# Nanobody variants against a short subunit dehydrogenase

The target was a short subunit dehydrogenase from Hyphomicrobiales.

Target sequence: MIKDKVIIITGASSGIGEATAKQLASKGGKVVLGARRIDKLKQISEDIVAAGGQAVYQELDVTNPAHSKAIAALAQESFGRVDAIFLMPASCRHRRFRPLR

Starting nanobody, numbered sequentially along the chain: QVQLQESGGGLVQPGGSLRLSCAASGSTISDYLMGWYRQDPGKGRELVALIKPDGSINYAGSVKGRFTISRDNAKNTVYLEMSSLKPEDTAVYYCNALLDYKDYGSAMFWGQGTQVTVSS

The two are predicted to dock like this:
């Protein structure tokens, strides 16, 4: 079901976002990674591509409509469609016994 | 933006060899992650080989030892040398370029594909 689907993932530099992107790509999904800090996105994208998946990335501030338009255009340019947008939480709180937020 | 043109596909007998070329124009490829993908009708594109700007290379397990990717930055061209070809290597082969816009993001670009047919 995921194979050949083009999925935009916001908050993709978070732990949950990264895990989601890598799992979707491993199932044949084409992932378009968006977050504010692009250095982490670059590493995630490189990991996906090295594993045989397909990924592109772009800076994305979800409060900026121009960024939302630009990442949709990137998905269209690189993969020809947009099938889904996944809105990921900014952070994960459960992995180190830290308080919930 | 970069434009990619594949050539060198064709019909070959099992055990044969082919050399695919991917000529790039519109941008120099020296800083790109370049690759070859292949696709059967009705299936997704499958990675065959990647070559990074630093020269490091990754192959799909099914082609390791039989295919060699290389790049010639002076000719702005990427190659796929295919040997010991098998019927299961039959596919459309696509050249791929991944551009990294350092402060902004990345984008992928594709060629039109070249058909390789290995007839048994």
């Amino acid at each position: 079901m995921i194979k050949d689907k083009v999925i935009i993932i916001t908050g993709a530099s978070s732990g949950i976002g990264e895990a989601t992107a890598k799992q979707l790509a491993s199932k044949g999904g084409k992932v378009v990674l968006g977050a504010r800090r692009i250095d982490k996105l670059k590493q995630i994208s490189e990991d996906i591509v090295a594993a045989g998946g397909q990924a592109v990335y772009q800076e994305l501030d979800v409060t900026n409509p121009a960024h939302s338009k630009a990442i949709a255009a990137l998905a269209q340019e690189s993969f020809g469609r947009v099938d889904a947008i996944f809105l990921m939480p900014a952070s994960c709180r459960h992995r180190r016994f830290r308080p919930l937020r | 933006q970069v434009q990619l043109q594949e050539s060198g596909g064709g019909l070959v007998q099992p055990g044969g060899s082919l050399r695919l070329s991917c000529a790039a124009s519109g941008s120099t490829i020296s800083d790109y992650l370049m690759g070859w993908y292949r696709q059967d009708p009705g299936k997704g594109r499958e990675l065959v080989a990647l070559i990074k700007p630093d020269g490091s290379i990754n192959y799909a397990g099914s082609v390791k030892g039989r295919f060699t990717i290389s790049r010639d930055n002076a000719k702005n061209t990427v190659y796929l040398e295919m040997s010991s070809l098998k019927p299961e290597d039959t596919a459309v082969y696509y050249c791929n370029a991944l551009l990294d816009y350092k402060d902004y993001g990345s984008a992928m670009f594709w060629g039109q594909g070249t058909q390789v047919t290995v007839s048994s």

All structures and effects described here came from computation, not from experiment.

## G105M

Swapping G105M into the binder's CDR3 made the modelled interface deteriorate sharply. The glycine had only grazed target Y57 and Q58, and with methionine no reliable pose emerged. Glycine may have allowed a backbone shape or close approach that a side chain prevented. The starting design remained the current lead.

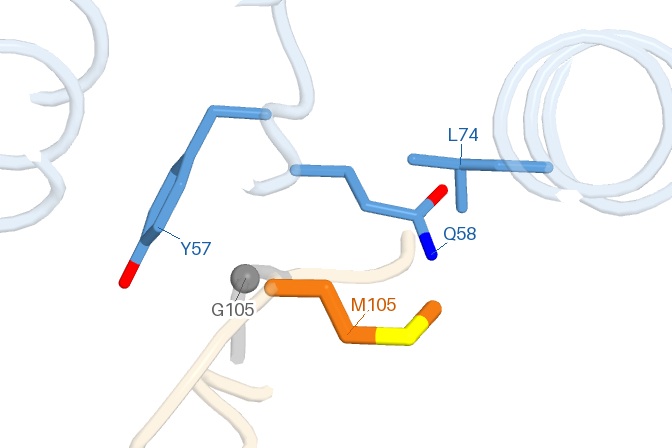
G105M near target Y57, Q58 and L74, with the old side chain gray, the new one orange and target residues blue. Only one of the repeated predictions is pictured each time, with dashes for its possible hydrogen bonds; the text goes by what most predictions agree on, which may be fewer bonds.

## L98M and S106L

This CDR3 pair ranked far worse, with no dependable placement. Binder L98 had lightly touched target V49, A55 and V56. Binder S106 had packed on the target's strand residue Y57 and hydrogen-bonded to its backbone through both main chain and side chain. Leucine lacked that hydroxyl, though either swap could have been responsible.

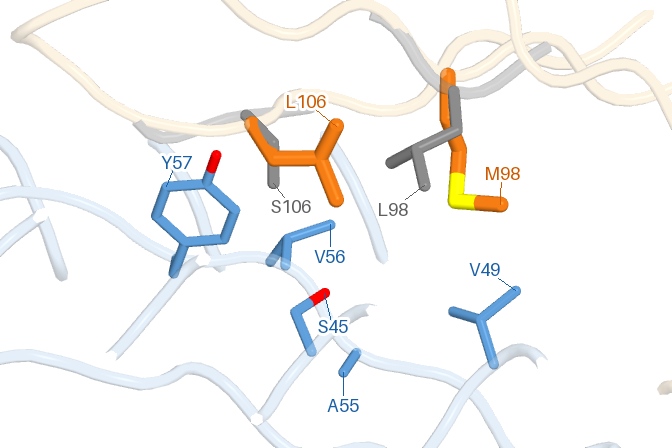
L98M and S106L beside target V49, A55, V56 and Y57.

## S106A

With S106A alone, the modelled interaction got much weaker. Alanine removed only the serine's oxygen, yet the complex could no longer be placed with confidence. That suggested the side-chain hydrogen bond to the target's Y57 backbone was important.

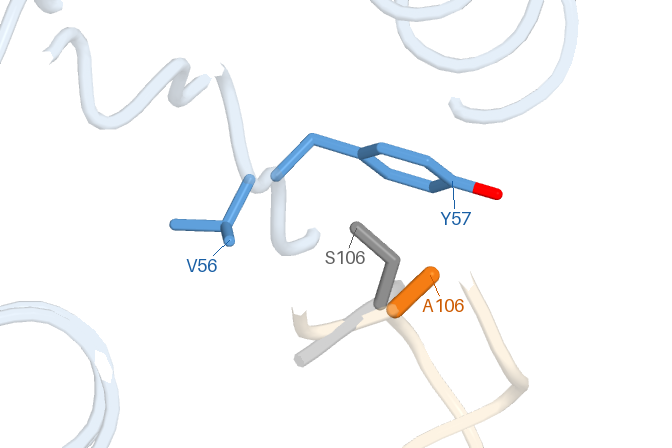
S106A next to target V56 and Y57.

## L98I and S106G

Combining L98I with S106G ranked far below the current lead and left the pose unresolved. Isoleucine kept binder position 98 hydrophobic, while glycine removed the hydroxyl that had reached target Y57. Given the alanine result, that loss was a plausible cause.

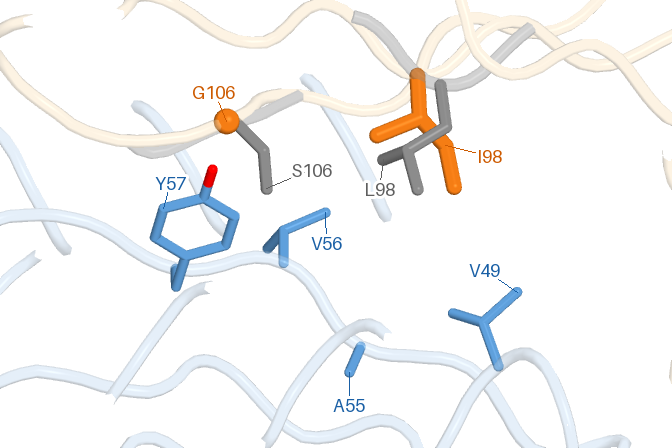
L98I and S106G with target V49, A55, V56 and Y57.

## S106L and M108G

The modelled interface deteriorated badly under S106L plus M108G, and no trustworthy pose remained. Binder M108, also in CDR3, had packed against target Q54, V56 and F79, with its backbone hydrogen-bonded to S78. Glycine offered no side chain for that packing, but its effect could not be separated from losing the serine.

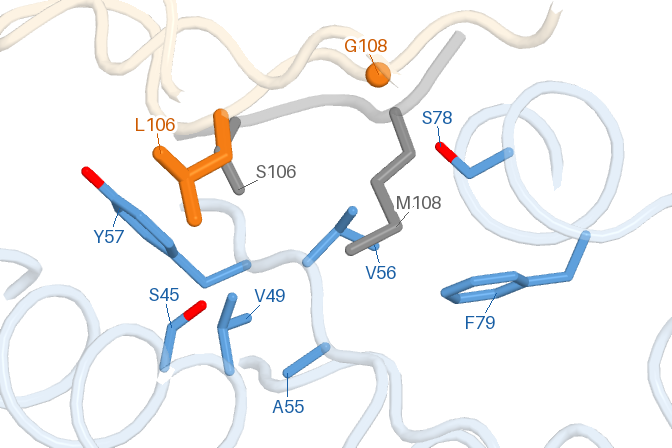
S106L and M108G overlaid on the earlier pose, near target V56, Y57, S78 and F79.

## S106Y

On its own, S106Y ranked much worse and gave no convincing complex. Tyrosine had a hydroxyl too, but at the far end of a large ring. Reaching the target's Y57 backbone apparently required a hydroxyl close to the binder's main chain.

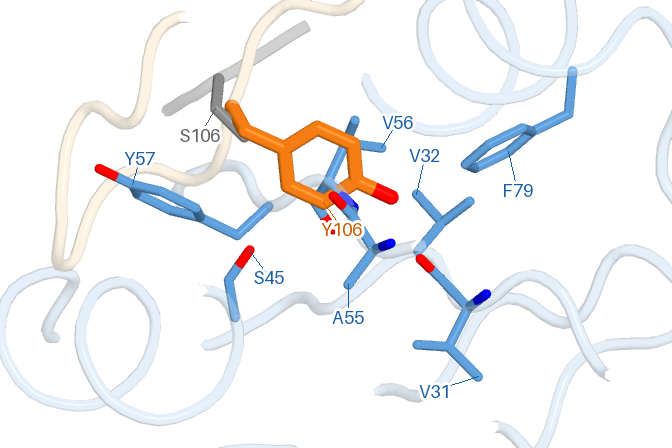
S106Y superimposed on the earlier pose, among target A55, V56, Y57 and F79.

## G105E

G105E greatly weakened the modelled interaction. The glycine's faint contact with target Y57 and Q58 gave way to an uncertain pose. Since neutral methionine had fared similarly, the likelier problem was replacing glycine rather than adding charge.

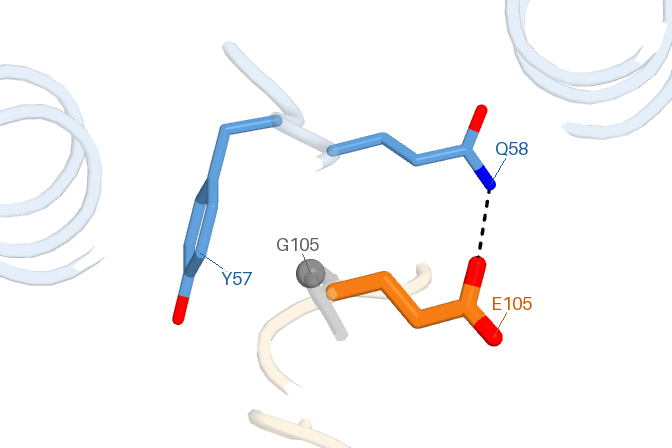
G105E alongside target Y57 and Q58.

## S106W and M108T

The variant carrying S106W and M108T ranked far worse, without a credible pose. Tryptophan put a bulky ring where serine had bonded to target Y57, and threonine had less reach than the methionine that had lain against target V56 and F79. Either could have disrupted the fit.

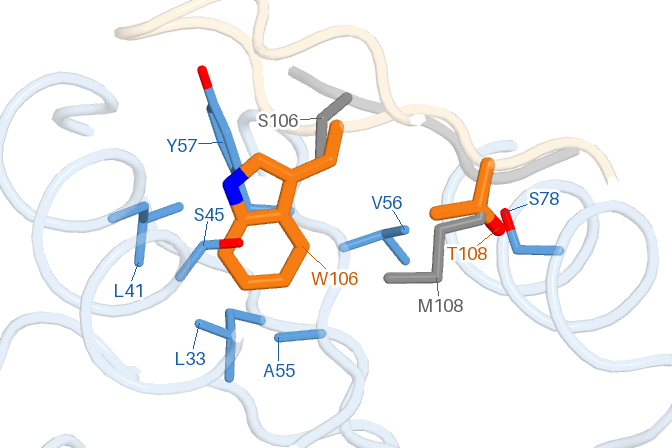
S106W and M108T laid onto the earlier pose, near target V56, Y57 and S78.

## L98G and F109A

Together, L98G and F109A caused a large deterioration in the modelled interface, which no longer settled reliably. Binder L98 had brushed target V49, A55 and V56, and F109 had packed on the target's helical E77. Removing both hydrophobic side chains may have cost packing or support for CDR3 itself.

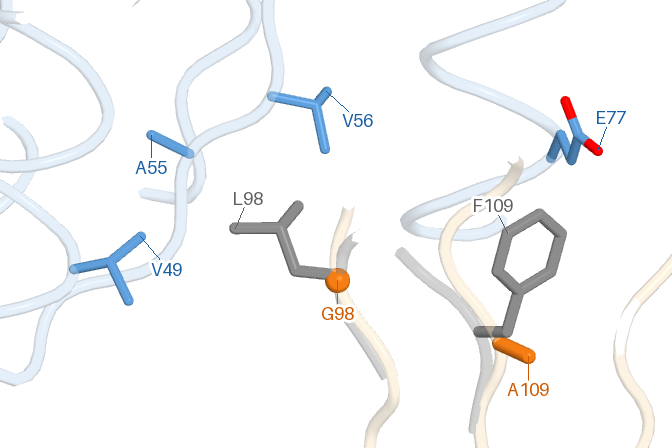
L98G and F109A overlaid on the earlier pose, with target V49, A55, V56 and E77.

## D100R and M108G

Pairing D100R with M108G made the modelled interaction much weaker and the placement uncertain. Binder D100, in CDR3, had packed on target K42 and Y57, salt-bridged the former and hydrogen-bonded the latter, while sitting near the like-charged E46. Arginine might have been repelled by K42, but the methionine's packing was removed at the same time.

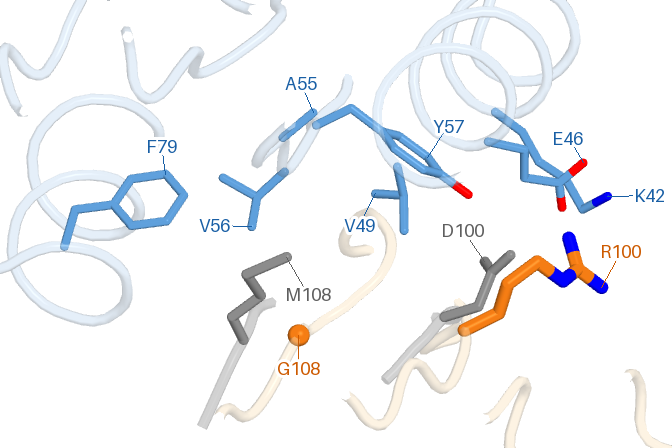
D100R and M108G near target K42, E46, V56, Y57 and F79.

## N58P and L98K

N58P with L98K ranked far lower, yielding no reliable complex. Binder N58, in CDR2, had hydrogen-bonded to the backbone of target A50, which proline's side chain could not do. Lysine brought a charge toward the target's nonpolar V49, A55 and V56. Both were plausible liabilities, and neither was tested alone.

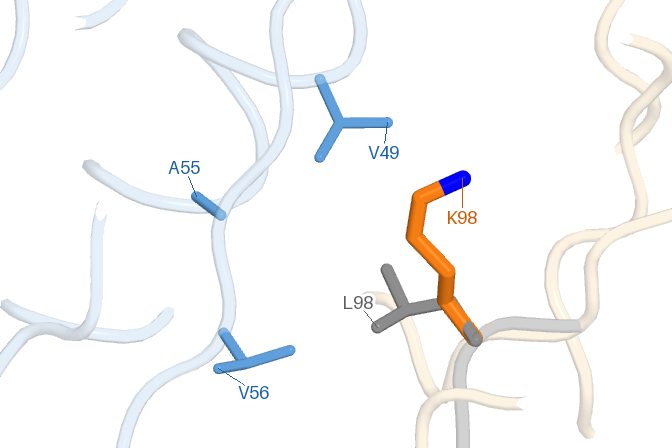
L98K placed on the earlier pose, facing target V49, A55 and V56.

## A107F

With A107F in CDR3, the modelled interface deteriorated. The alanine had made only glancing contact with target V56, L74 and S78. Phenylalanine packed on L74, but binder M108 lost its packing on target Q54 and its backbone hydrogen bond to S78. The added hydrophobic contact apparently did not make up for those losses.

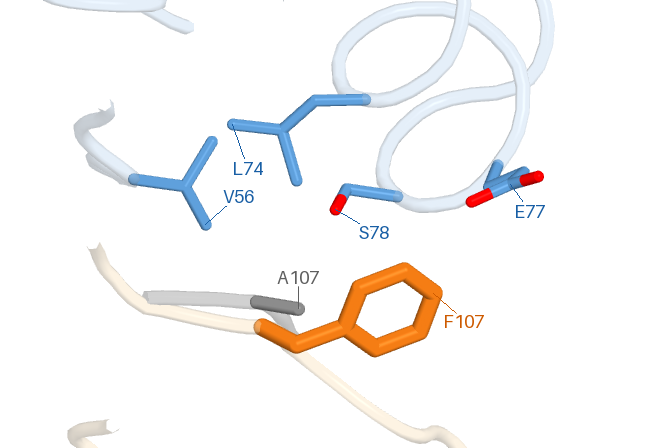
A107F among target V56, L74, E77 and S78.

## D100E and A107G

The D100E and A107G variant ranked far worse, and its pose was uncertain. Glutamate kept the charge but lengthened the side chain, perhaps misaligning it with target K42 and Y57. Glycine removed the methyl near target V56 and L74 and may have loosened the loop. The starting design was still the current lead.

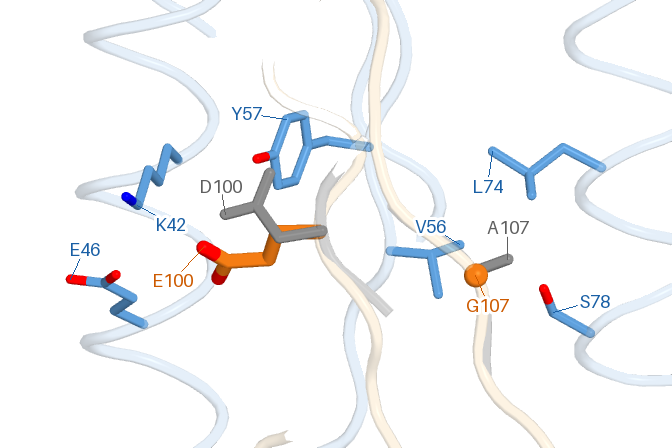
D100E and A107G with target K42, E46, V56, Y57 and L74.

## A107R

The modelled interface improved with A107R. Where alanine had scarcely reached the target, arginine packed on L74, hydrogen-bonded to Q58 and formed a salt bridge with E77. Binder M108 lost the same contacts as with phenylalanine, so the polar interactions probably made the difference: arginine's long stem could lie against the leucine while its charged tip met the glutamate. This variant became the current lead.

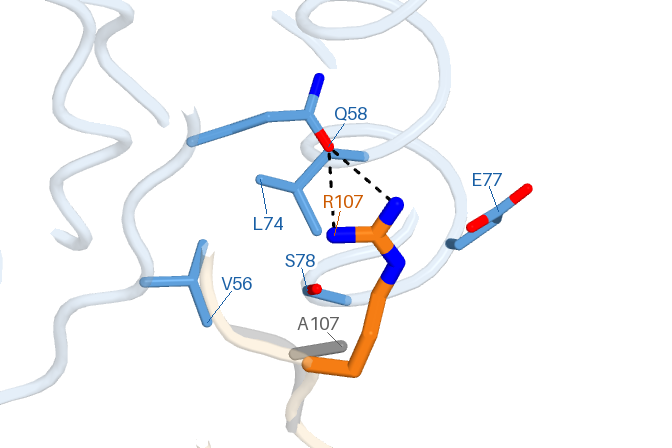
A107R surrounded by target V56, Q58, L74, E77 and S78.

## L99R and D100H

Adding L99R and D100H on top of A107R strengthened the modelled interaction. Neither leucine nor arginine at binder position 99 touched the target consistently. Histidine kept the hydrogen bond and packing with target Y57, traded the K42 salt bridge for packing, and removed the negative charge near E46. Binder framework residue W110 also regained a hydrogen bond to the target's S78 backbone.

Relief of charge repulsion may have helped, but the swaps were not isolated, and an indirect effect of arginine remained possible. Both were carried into the current lead.

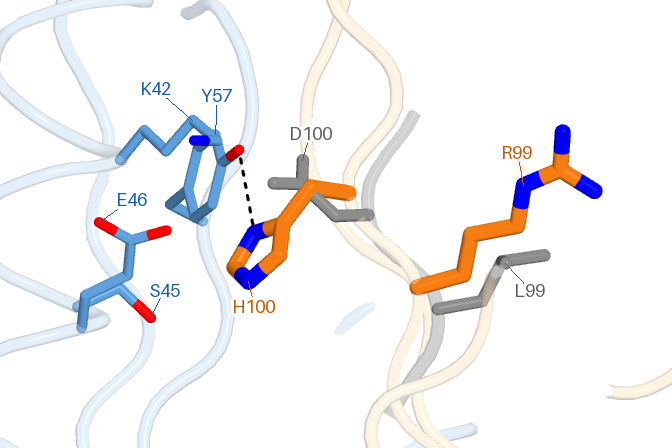
L99R and D100H near target K42, S45, E46 and Y57.

## H100F

Against the current lead, H100F ranked far worse. Phenylalanine packed on target K42, S45, E46 and Y57 but could not keep histidine's hydrogen bond to Y57. Elsewhere, binder L33 and M108 gained packing on target V49 and S78 respectively, while binder W110 lost its packing on target Q54. Extra packing seemed a poor substitute for the hydrogen bond that both aspartate and histidine had made, and the swap was dropped.

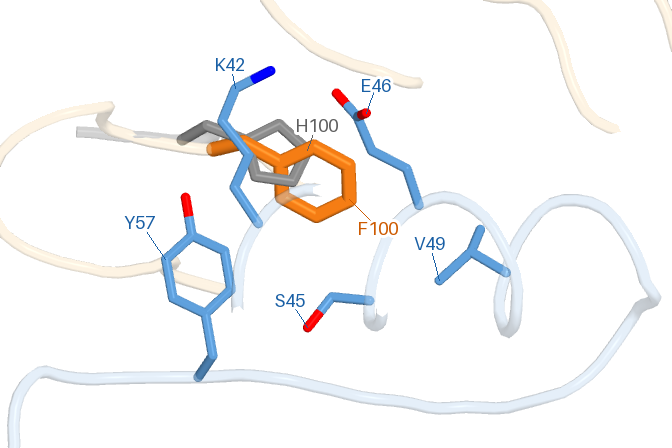
H100F beside target K42, S45, E46, V49 and Y57.

## The resulting design

The best design carried L99R, D100H and A107R. It ranked far better than the start and had a confidently predicted interface.

Final sequence: QVQLQESGGGLVQPGGSLRLSCAASGSTISDYLMGWYRQDPGKGRELVALIKPDGSINYAGSVKGRFTISRDNAKNTVYLEMSSLKPEDTAVYYCNALRHYKDYGSRMFWGQGTQVTVSS

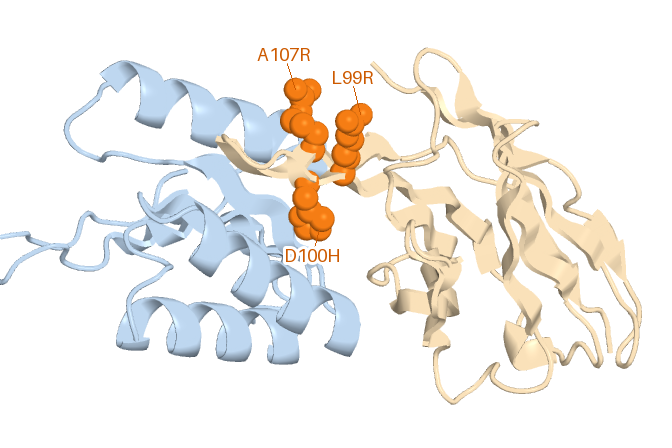
The whole final complex, with the target pale blue, the binder pale orange and the changed side chains as orange spheres.

## What the predictions favored for this target

The predictions favored a CDR3 lying along the target's strand, with binder Y104 and S106 pairing backbone to backbone with target E59 and Y57. Glycine at binder 105 and serine at 106 looked important to that arrangement, since every variant replacing either lost its reliable pose.

On either side, polar residues were preferred. Binder position 100 suited a side chain that could hydrogen-bond to target Y57, with histidine, accompanied by R99, doing best. Position 107 suited a long, positive side chain, whose salt bridge to target E77 persisted in the final model. Phenylalanine was one to avoid at both sites, despite its added packing.

The remaining support was largely packing: binder M108 on target V56 and F79, binder Y37 and W110 on target Q54, and binder L47 and L50 on target G52 and V49 respectively. Binder N58 and W110 added hydrogen bonds to the backbones of target A50 and S78. Keeping binder N58, L98, M108 and F109 was the cautious choice, though they were only ever changed in pairs of swaps, so their individual requirements stayed uncertain.